The binder covers two stretches of a helix-turn-helix domain-containing protein from Pseudomonadota, each at a place where a helix gives way to a loop. It is an antibody Fv, with a heavy and a light chain.

Target sequence: MIPDPTPETISTERKQAGHTQSQASAAVGVTARAWQQYESGDRSMPDAAWWLYLLRVGRITLADLPAIPERQRAAVRGR

Starting design: VH: EVQLVESGGGLVKPGGSLKLSCAASGFTFSSYPMSWVRQSPEKRLEWVATIGRFGDMKYYPDSVKGRFTISRDNAKNTLYLQMSSLRSDDTAIYYCTRLTHPYYAMGYWGQGTILTVSS VL: DIVVTQSPKFMSTSAGDRVSITCKARQDDGIYINWYQQKPGQSPKLLIYRDSNRHTGVPDRFTGSGSGTDFTLTISSVQSEDVADYFCQQNRLTSSTFGAGTKLELK

In silico complex, binder last:
Amino acid sequence: MIPDPTPETISTERKQAGHTQSQASAAVGVTARAWQQYESGDRSMPDAAWWLYLLRVGRITLADLPAIPERQRAAVRGR
Amino acid sequence: EVQLVESGGGLVKPGGSLKLSCAASGFTFSSYPMSWVRQSPEKRLEWVATIGRFGDMKYYPDSVKGRFTISRDNAKNTLYLQMSSLRSDDTAIYYCTRLTHPYYAMGYWGQGTILTVSS
Amino acid sequence: DIVVTQSPKFMSTSAGDRVSITCKARQDDGIYINWYQQKPGQSPKLLIYRDSNRHTGVPDRFTGSGSGTDFTLTISSVQSEDVADYFCQQNRLTSSTFGAGTKLELK
Repeated sequence: MIPDPTPETISTERKQAGHTQSQASAAVGVTARAWQQYESGDRSMPDAAWWLYLLRVGRITLADLPAIPERQRAAVRGR
Repeated sequence: EVQLVESGGGLVKPGGSLKLSCAASGFTFSSYPMSWVRQSPEKRLEWVATIGRFGDMKYYPDSVKGRFTISRDNAKNTLYLQMSSLRSDDTAIYYCTRLTHPYYAMGYWGQGTILTVSS
Repeated sequence: DIVVTQSPKFMSTSAGDRVSITCKARQDDGIYINWYQQKPGQSPKLLIYRDSNRHTGVPDRFTGSGSGTDFTLTISSVQSEDVADYFCQQNRLTSSTFGAGTKLELK
């Protein structure tokens, strides 16, 4: 089960990996300021950035990722 | 049945170079960060390198930084440690380890390969 | 400059005794402690991860406890197969430090 990207969880996972905020932000291609805002709660972390971070640091595997919703797939095909 | 098998150890003179290999089987190698840990003749354990699952994140303690390079080939399920500028205090058993999801504990260890650095 | 301090260095005990090994971190960094067992002639094996969780196949006589800076591995009733060296570890993806080790022997 992938943990939710709450400010506390984001900070805990980064610290467990041993990353500075600059290292963590670089791992997922966001600015250090954006990462700081994820940890303060001023900005919500996108699921894609969160999943990429957890994958890169080895906290999850591809099998842990949620399935693509059926409604989303249909929307991609249509307008 | 996770298996990690180190090889490439031997006797090397100070200033020499050597490359260790670790063959992995029984798990999806590319899903896990990997580490090298050495054990001195006095039984002290010392971490010497960690590599992320994709091979692009690499970390070393100051004692080996600049002299050791960790690498991996995910297509061959093999972890490497390139060592150069070897010193007598690099003499140790070198273990390959797999970091366990989700807390980075070293859940699996190989049998080790022995490096002796002596004149 | 040692990050974790492990004691005692040696422990001699009798079968059935309760023993404890301690690991002290220099400061509370919110980092978990792992414990490893190394029997003579073998590689280290994970016993306890994240302070108190037993790894698969570890007998329940092994208990990890503590938090912050003070951590303890307890063996509630020592068996002959528990003769080994024991190490604590602070581990992150980016760095790792092991304690100096504790040798457990039976009288």

Numbering runs sequentially along each chain and follows no antibody scheme. Binder residues are marked heavy or light, and all others belong to the target, whose covered surface lies mainly at Lys15 to His19 and Leu55 to Leu62. Every structure and binding outcome here is a prediction, and none has been measured. Each trial modifies the running best, which is at first the starting design.

Does light p.Asn91Met sacrifice predicted binding strength? No, predicted strength improves greatly. The starting design has no reliable placement on the target, whereas the variant settles with light Met91, in CDR-L3, just grazing Gln16. So faint a contact hardly explains the gain, and the effect may be indirect, through the shape of the loop. This becomes the running best.

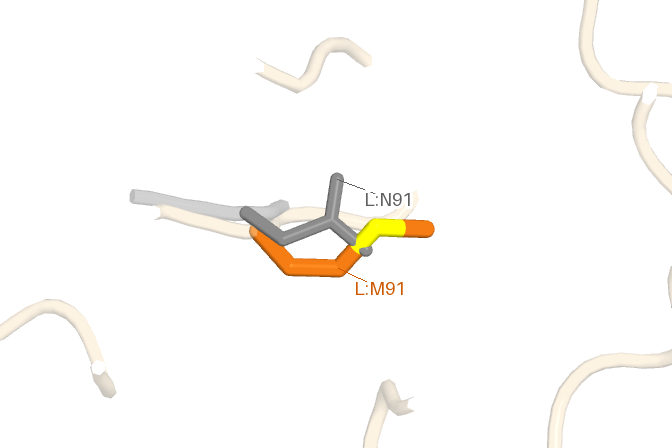
Light p.Asn91Met, with no target residue near enough to draw; close-ups show the old side chain in gray, the new in orange and target residues in blue. Here and below, any dashes link polar atoms that lie close in one sampled model; the text counts only contacts that most of the models share.

Is heavy p.Ser31Arg expected to make a better, worse or equivalent binder? A far worse one. Heavy Ser31, in CDR-H1, only brushes Thr61, and with arginine the complex cannot be placed with confidence. A long, positive side chain may be unwelcome beside a stretch that already carries Arg56 and Arg59. Serine stays.

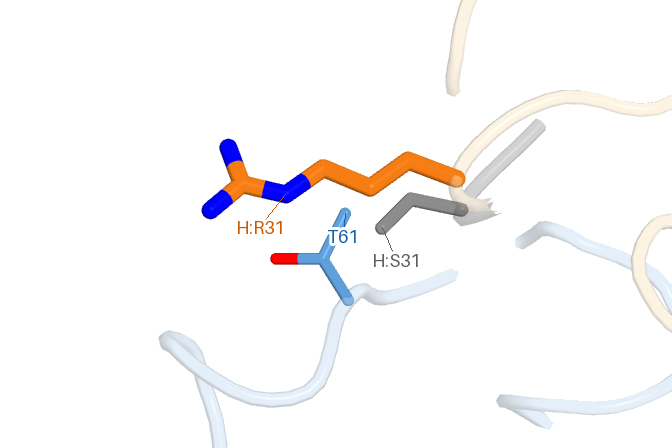
Heavy p.Ser31Arg beside target Thr61.

If heavy p.His101Asn and light p.Thr94Ser were the only differences from the running best, would predicted binding remain the same? No, it would decrease. Heavy His101, in CDR-H3, rests against Thr61, while light Thr94, in CDR-L3, hydrogen-bonds to the backbone of Ala17 and Gly18. The variant has no dependable pose, so neither substitution can be singled out. The pair is set aside.

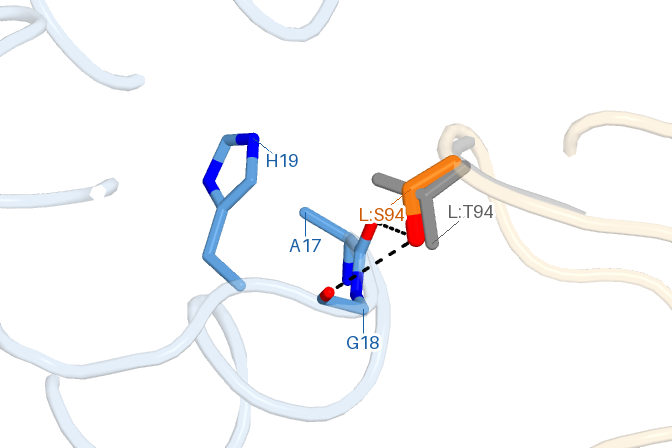
Light p.Thr94Ser with target Ala17, Gly18 and His19.

Do heavy p.Arg53Gln, heavy p.His101Asn and light p.Thr94Ser give better predicted affinity than the running best has? Yes, better affinity. In CDR-H2, heavy Arg53 merely leans on Leu55, but glutamine hydrogen-bonds to the backbone of Leu55 and Ile60. Heavy Asn101 bonds to the backbone of Gly58, and light Ser94 keeps threonine's contacts.

Only heavy p.Arg53Gln separates this trial from the previous one, so it makes the difference in this setting. A neutral amide probably suits the exposed backbone better than another positive charge does. All three substitutions are carried forward.

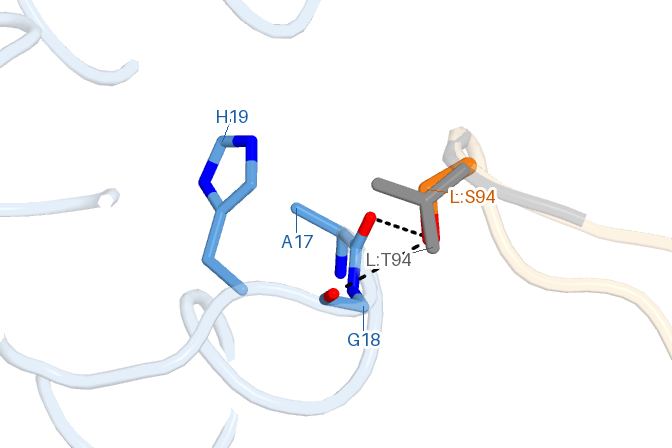
Light p.Thr94Ser, shown with target Ala17, Gly18 and His19.

Is light p.Tyr32Leu predicted to sacrifice binding strength? No, strength is roughly preserved. Leucine lies against Gln16 as tyrosine does, which suggests that this CDR-L1 position needs no aromatic ring. The bond from heavy Asn101 to Gly58 and the packing of light Ser94 on Gly18 drop out without evident cost. The running best keeps tyrosine.

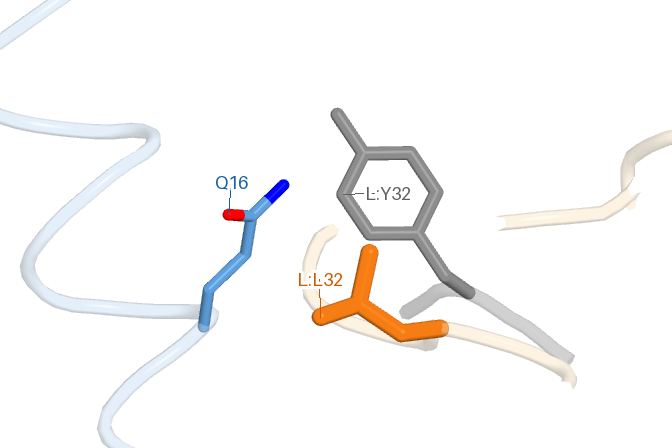
Light p.Tyr32Leu next to target Gln16.

Evaluate heavy p.Ser31Tyr, heavy p.Pro102Phe and light p.Ser94Leu together: better, worse or equivalent in prediction? A far worse binder. The original residues sit against Thr61, Arg59 and the Ala17–Gly18 turn, respectively, and the variant finds no trustworthy pose. Each replacement is bulkier, and the trio also removes proline's rigidity and a hydroxyl next to target backbone. Any of these could be responsible, and none is kept.

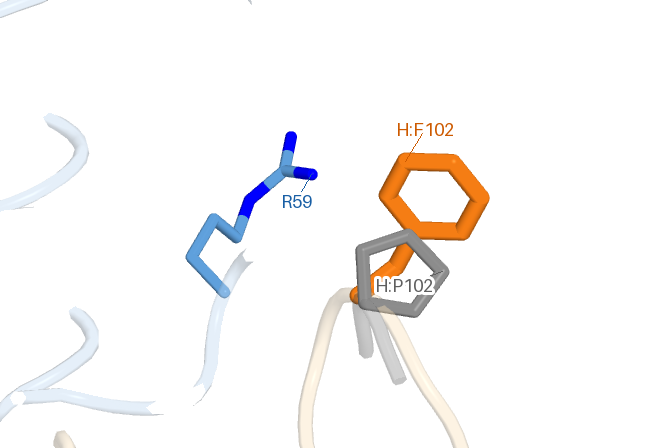
Heavy p.Pro102Phe near target Arg59, with the variant overlaid on the earlier design's pose.

With only heavy p.Asp56Ala and light p.Gly30Val changed, would modelled binding stay the same? No, it would decrease. Alanine loses the salt bridge from heavy Asp56, in CDR-H2, to Arg56, and heavy Phe54 also leaves that arginine. In CDR-L1, the backbone of light Gly30 bonds to Gln16, whereas valine lies against Lys15 instead. A new backbone bond from light Met91 to Gln16 evidently does not compensate. Either loss could matter, and both substitutions are dropped.

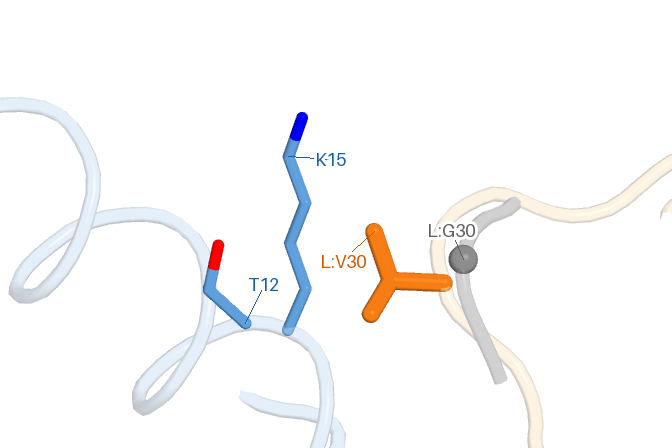
Light p.Gly30Val with target Thr12 and Lys15.

Do heavy p.Ser31Asn and light p.Arg92Met raise the expected affinity above that of the running best? Yes, affinity is better. Heavy Asn31 still meets Thr61, and light Met92, in CDR-L3, covers Gln16 and Gly18 as arginine does. The contacts offer no explanation, since the only shift is that heavy Phe54 leaves Arg56. Shedding a positive charge near Lys15 may help, but the two effects cannot be separated. Both join the running best.

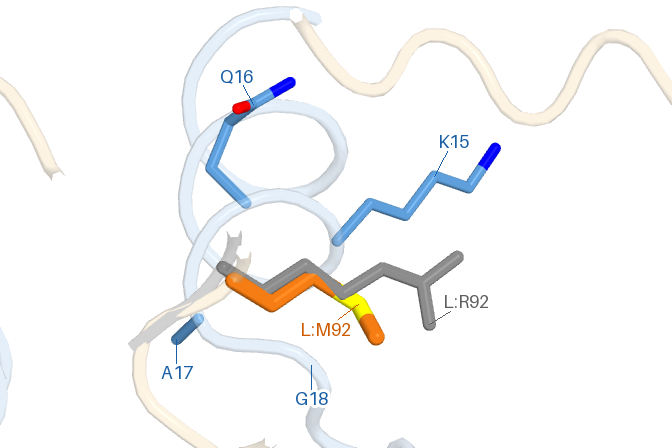
Light p.Arg92Met with target Lys15, Gln16, Ala17 and Gly18.

Do heavy p.Lys58Ile, heavy p.Tyr103Gly and light p.Met91Ser sacrifice computed binding strength? No, strength improves. None of the three old residues holds a steady contact in the running best, and among the new ones only heavy Gly103, in CDR-H3, comes within faint reach of Gln16. Direct contacts therefore do not account for the gain. Smaller side chains may let the loops settle, or losing the CDR-H2 lysine may ease repulsion. All three are carried forward, so methionine proves dispensable at light position 91 in this setting.

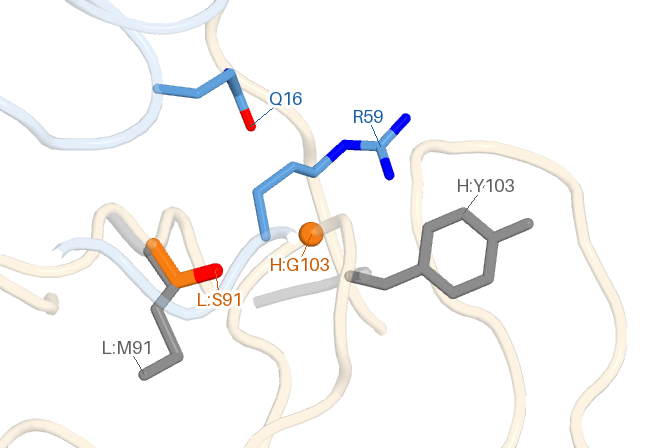
Heavy p.Tyr103Gly and light p.Met91Ser with target Gln16 and Arg59.

Are heavy p.Asn31Asp, heavy p.Gly103Tyr and light p.Ser94Thr predicted to yield a better, worse or equivalent binder? A worse binder. Heavy Asp31 and light Thr94 keep their predecessors' contacts, and heavy Tyr103 presses on Gln16. Heavy Tyr104 and light Met92 gain contact with Ala17, while the backbone bond of light Leu93 moves from Gln16 to Ala17. Added contact is thus no guarantee of improvement. The shifted bond may signal a poorer fit, though no single substitution can be blamed. The running best stands.

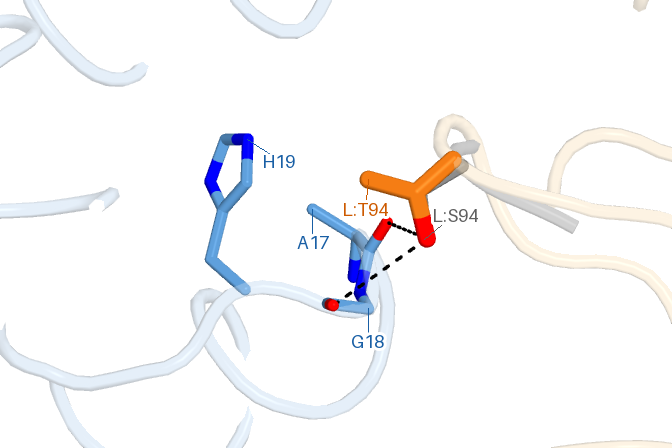
Light p.Ser94Thr with target Ala17, Gly18 and His19.

If light p.Tyr32Trp and light p.Asp51Thr were the only differences, would predicted binding remain the same? Yes, it would remain about the same. Tryptophan takes over tyrosine's place against Gln16, and light position 51, in CDR-L2, has no lasting contact as either aspartate or threonine. Neither substitution is adopted.

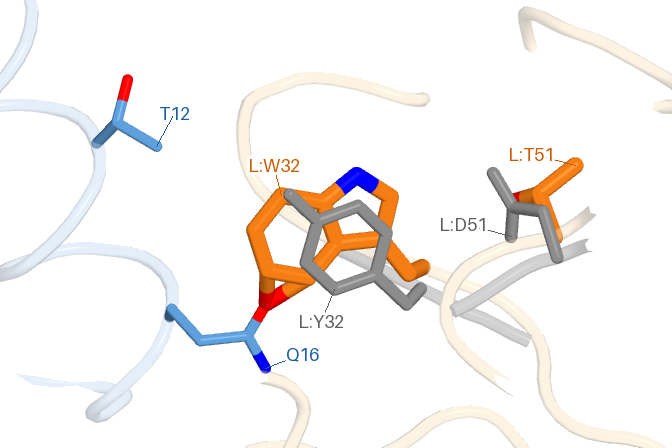
Light p.Tyr32Trp and light p.Asp51Thr with target Thr12 and Gln16.

Does light p.Tyr32Trp alone give better predicted affinity than the running best has? No, about equal affinity. The larger ring again rests on Gln16, and heavy Phe54 regains contact with Arg56 to no clear benefit. Leucine, tyrosine and tryptophan all seem to supply enough surface here. Comparison with the previous trial also suggests that light p.Asp51Thr has little effect. Tyrosine stays.

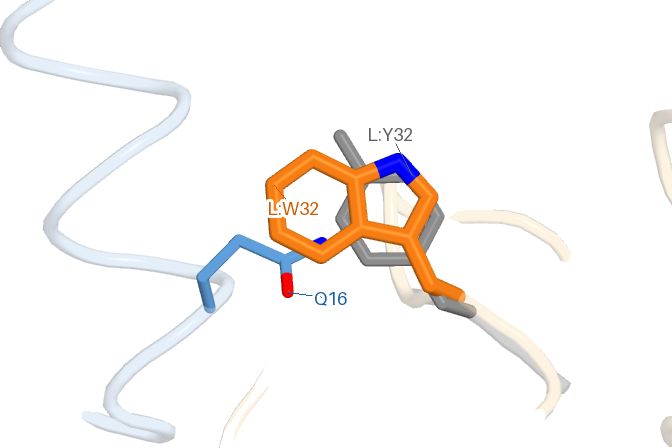
Light p.Tyr32Trp next to target Gln16.

Would heavy p.Asn101Pro, heavy p.Tyr104Met and light p.Asp29Leu sacrifice modelled binding strength? Yes, strength is sacrificed. Heavy Pro101 touches Gly58 and Arg59 but cannot donate asparagine's hydrogen bond. Heavy Tyr104, in CDR-H3, lies against Gln16 and Val57 and bonds to the Val57 backbone, whereas methionine scarcely reaches Val57. Light Leu29, in CDR-L1, gives up aspartate's salt bridge to Lys15.

Heavy Pro33 also loses Gly58, although light Ile31 gains Gln16. Trading polar partners for nonpolar ones plausibly explains the decline, but each substitution's share is unknown. None is retained.

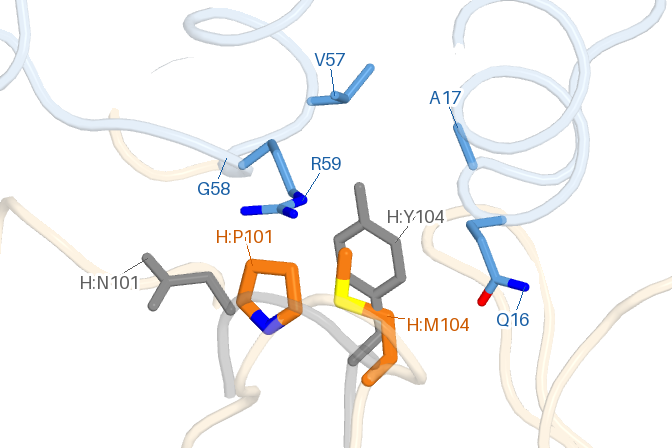
Heavy p.Asn101Pro and heavy p.Tyr104Met with target Gln16, Ala17, Val57, Gly58 and Arg59.

Evaluate heavy p.Asp56Arg: is the predicted binder better, worse or equivalent? Far worse. The aspartate pairs with target Arg56, and reversing its charge leaves no credible pose. Repulsion between the arginines is the likely cause, which fits the milder decline in the trial containing neutral alanine here. Aspartate stays.

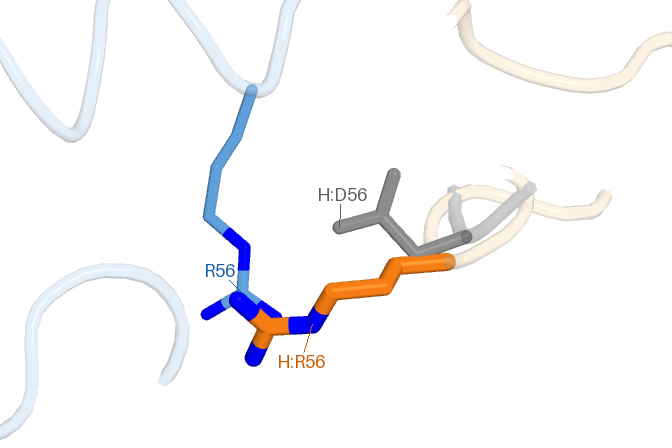
Heavy p.Asp56Arg near target Arg56, with the variant overlaid on the earlier design's pose.

If light p.Ile31Leu were the only difference from the running best, would expected binding remain the same? Yes, roughly the same. In CDR-L1, isoleucine skims Lys15 and Gln16, while leucine sits more firmly on Gln16. Heavy Phe54 meanwhile loses Leu62. Exchanging these similar hydrophobic residues seems to matter little, and isoleucine is kept.

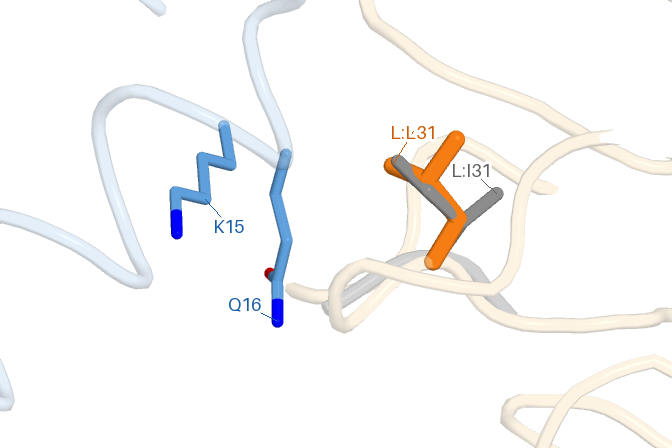
Light p.Ile31Leu with target Lys15 and Gln16.

The overall best is the design from the ninth trial, which has a confidently modelled interface and is predicted to bind far better than the start. It carries heavy p.Ser31Asn, p.Arg53Gln, p.Lys58Ile, p.His101Asn and p.Tyr103Gly, with light p.Asn91Ser, p.Arg92Met and p.Thr94Ser.

Its sequences are: VH: EVQLVESGGGLVKPGGSLKLSCAASGFTFSNYPMSWVRQSPEKRLEWVATIGQFGDMIYYPDSVKGRFTISRDNAKNTLYLQMSSLRSDDTAIYYCTRLTNPGYAMGYWGQGTILTVSS VL: DIVVTQSPKFMSTSAGDRVSITCKARQDDGIYINWYQQKPGQSPKLLIYRDSNRHTGVPDRFTGSGSGTDFTLTISSVQSEDVADYFCQQSMLSSSTFGAGTKLELK

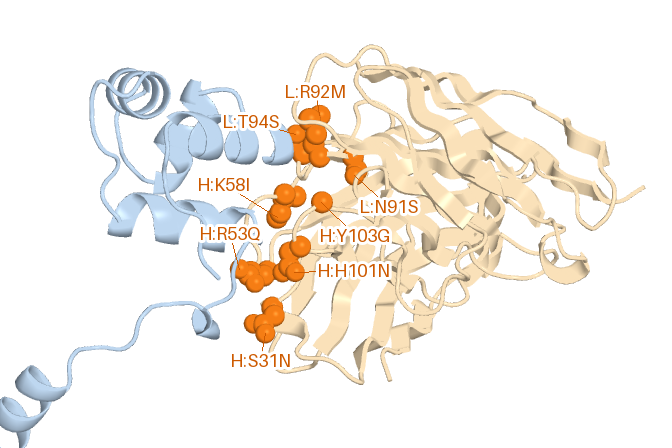
The whole final complex, with the target pale blue, the binder pale orange and side chains that differ from the start as orange spheres.

What does this target want from a binder? The predictions favor acidic partners for its positive charges, with heavy Asp56 facing Arg56 and, less directly tested, light Asp29 facing Lys15. They also favor neutral hydrogen-bonding side chains along its exposed backbone: heavy Gln53 at Leu55 and Ile60, heavy Asn101 at Gly58, heavy Tyr104 at Val57, and light Ser94 at Ala17 and Gly18. Light Gly30 and light Leu93 hold Gln16 through their own backbones, and heavy Tyr59 bonds to His19.

Around these bonds, the modelled interface uses nonpolar packing from heavy Pro33, Phe54, Met57 and Pro102 and from light Met92 and Leu93. A compact, neutral residue suits heavy position 31, while light positions 31 and 32 tolerate the hydrophobic alternatives tried. The predictions argue most clearly against arginine at heavy positions 31, 53 and 56. On evidence from combined substitutions, they also discourage extra bulk at heavy positions 102 and 103 or light position 94, and trading hydrogen bonds or salt bridges for nonpolar contact.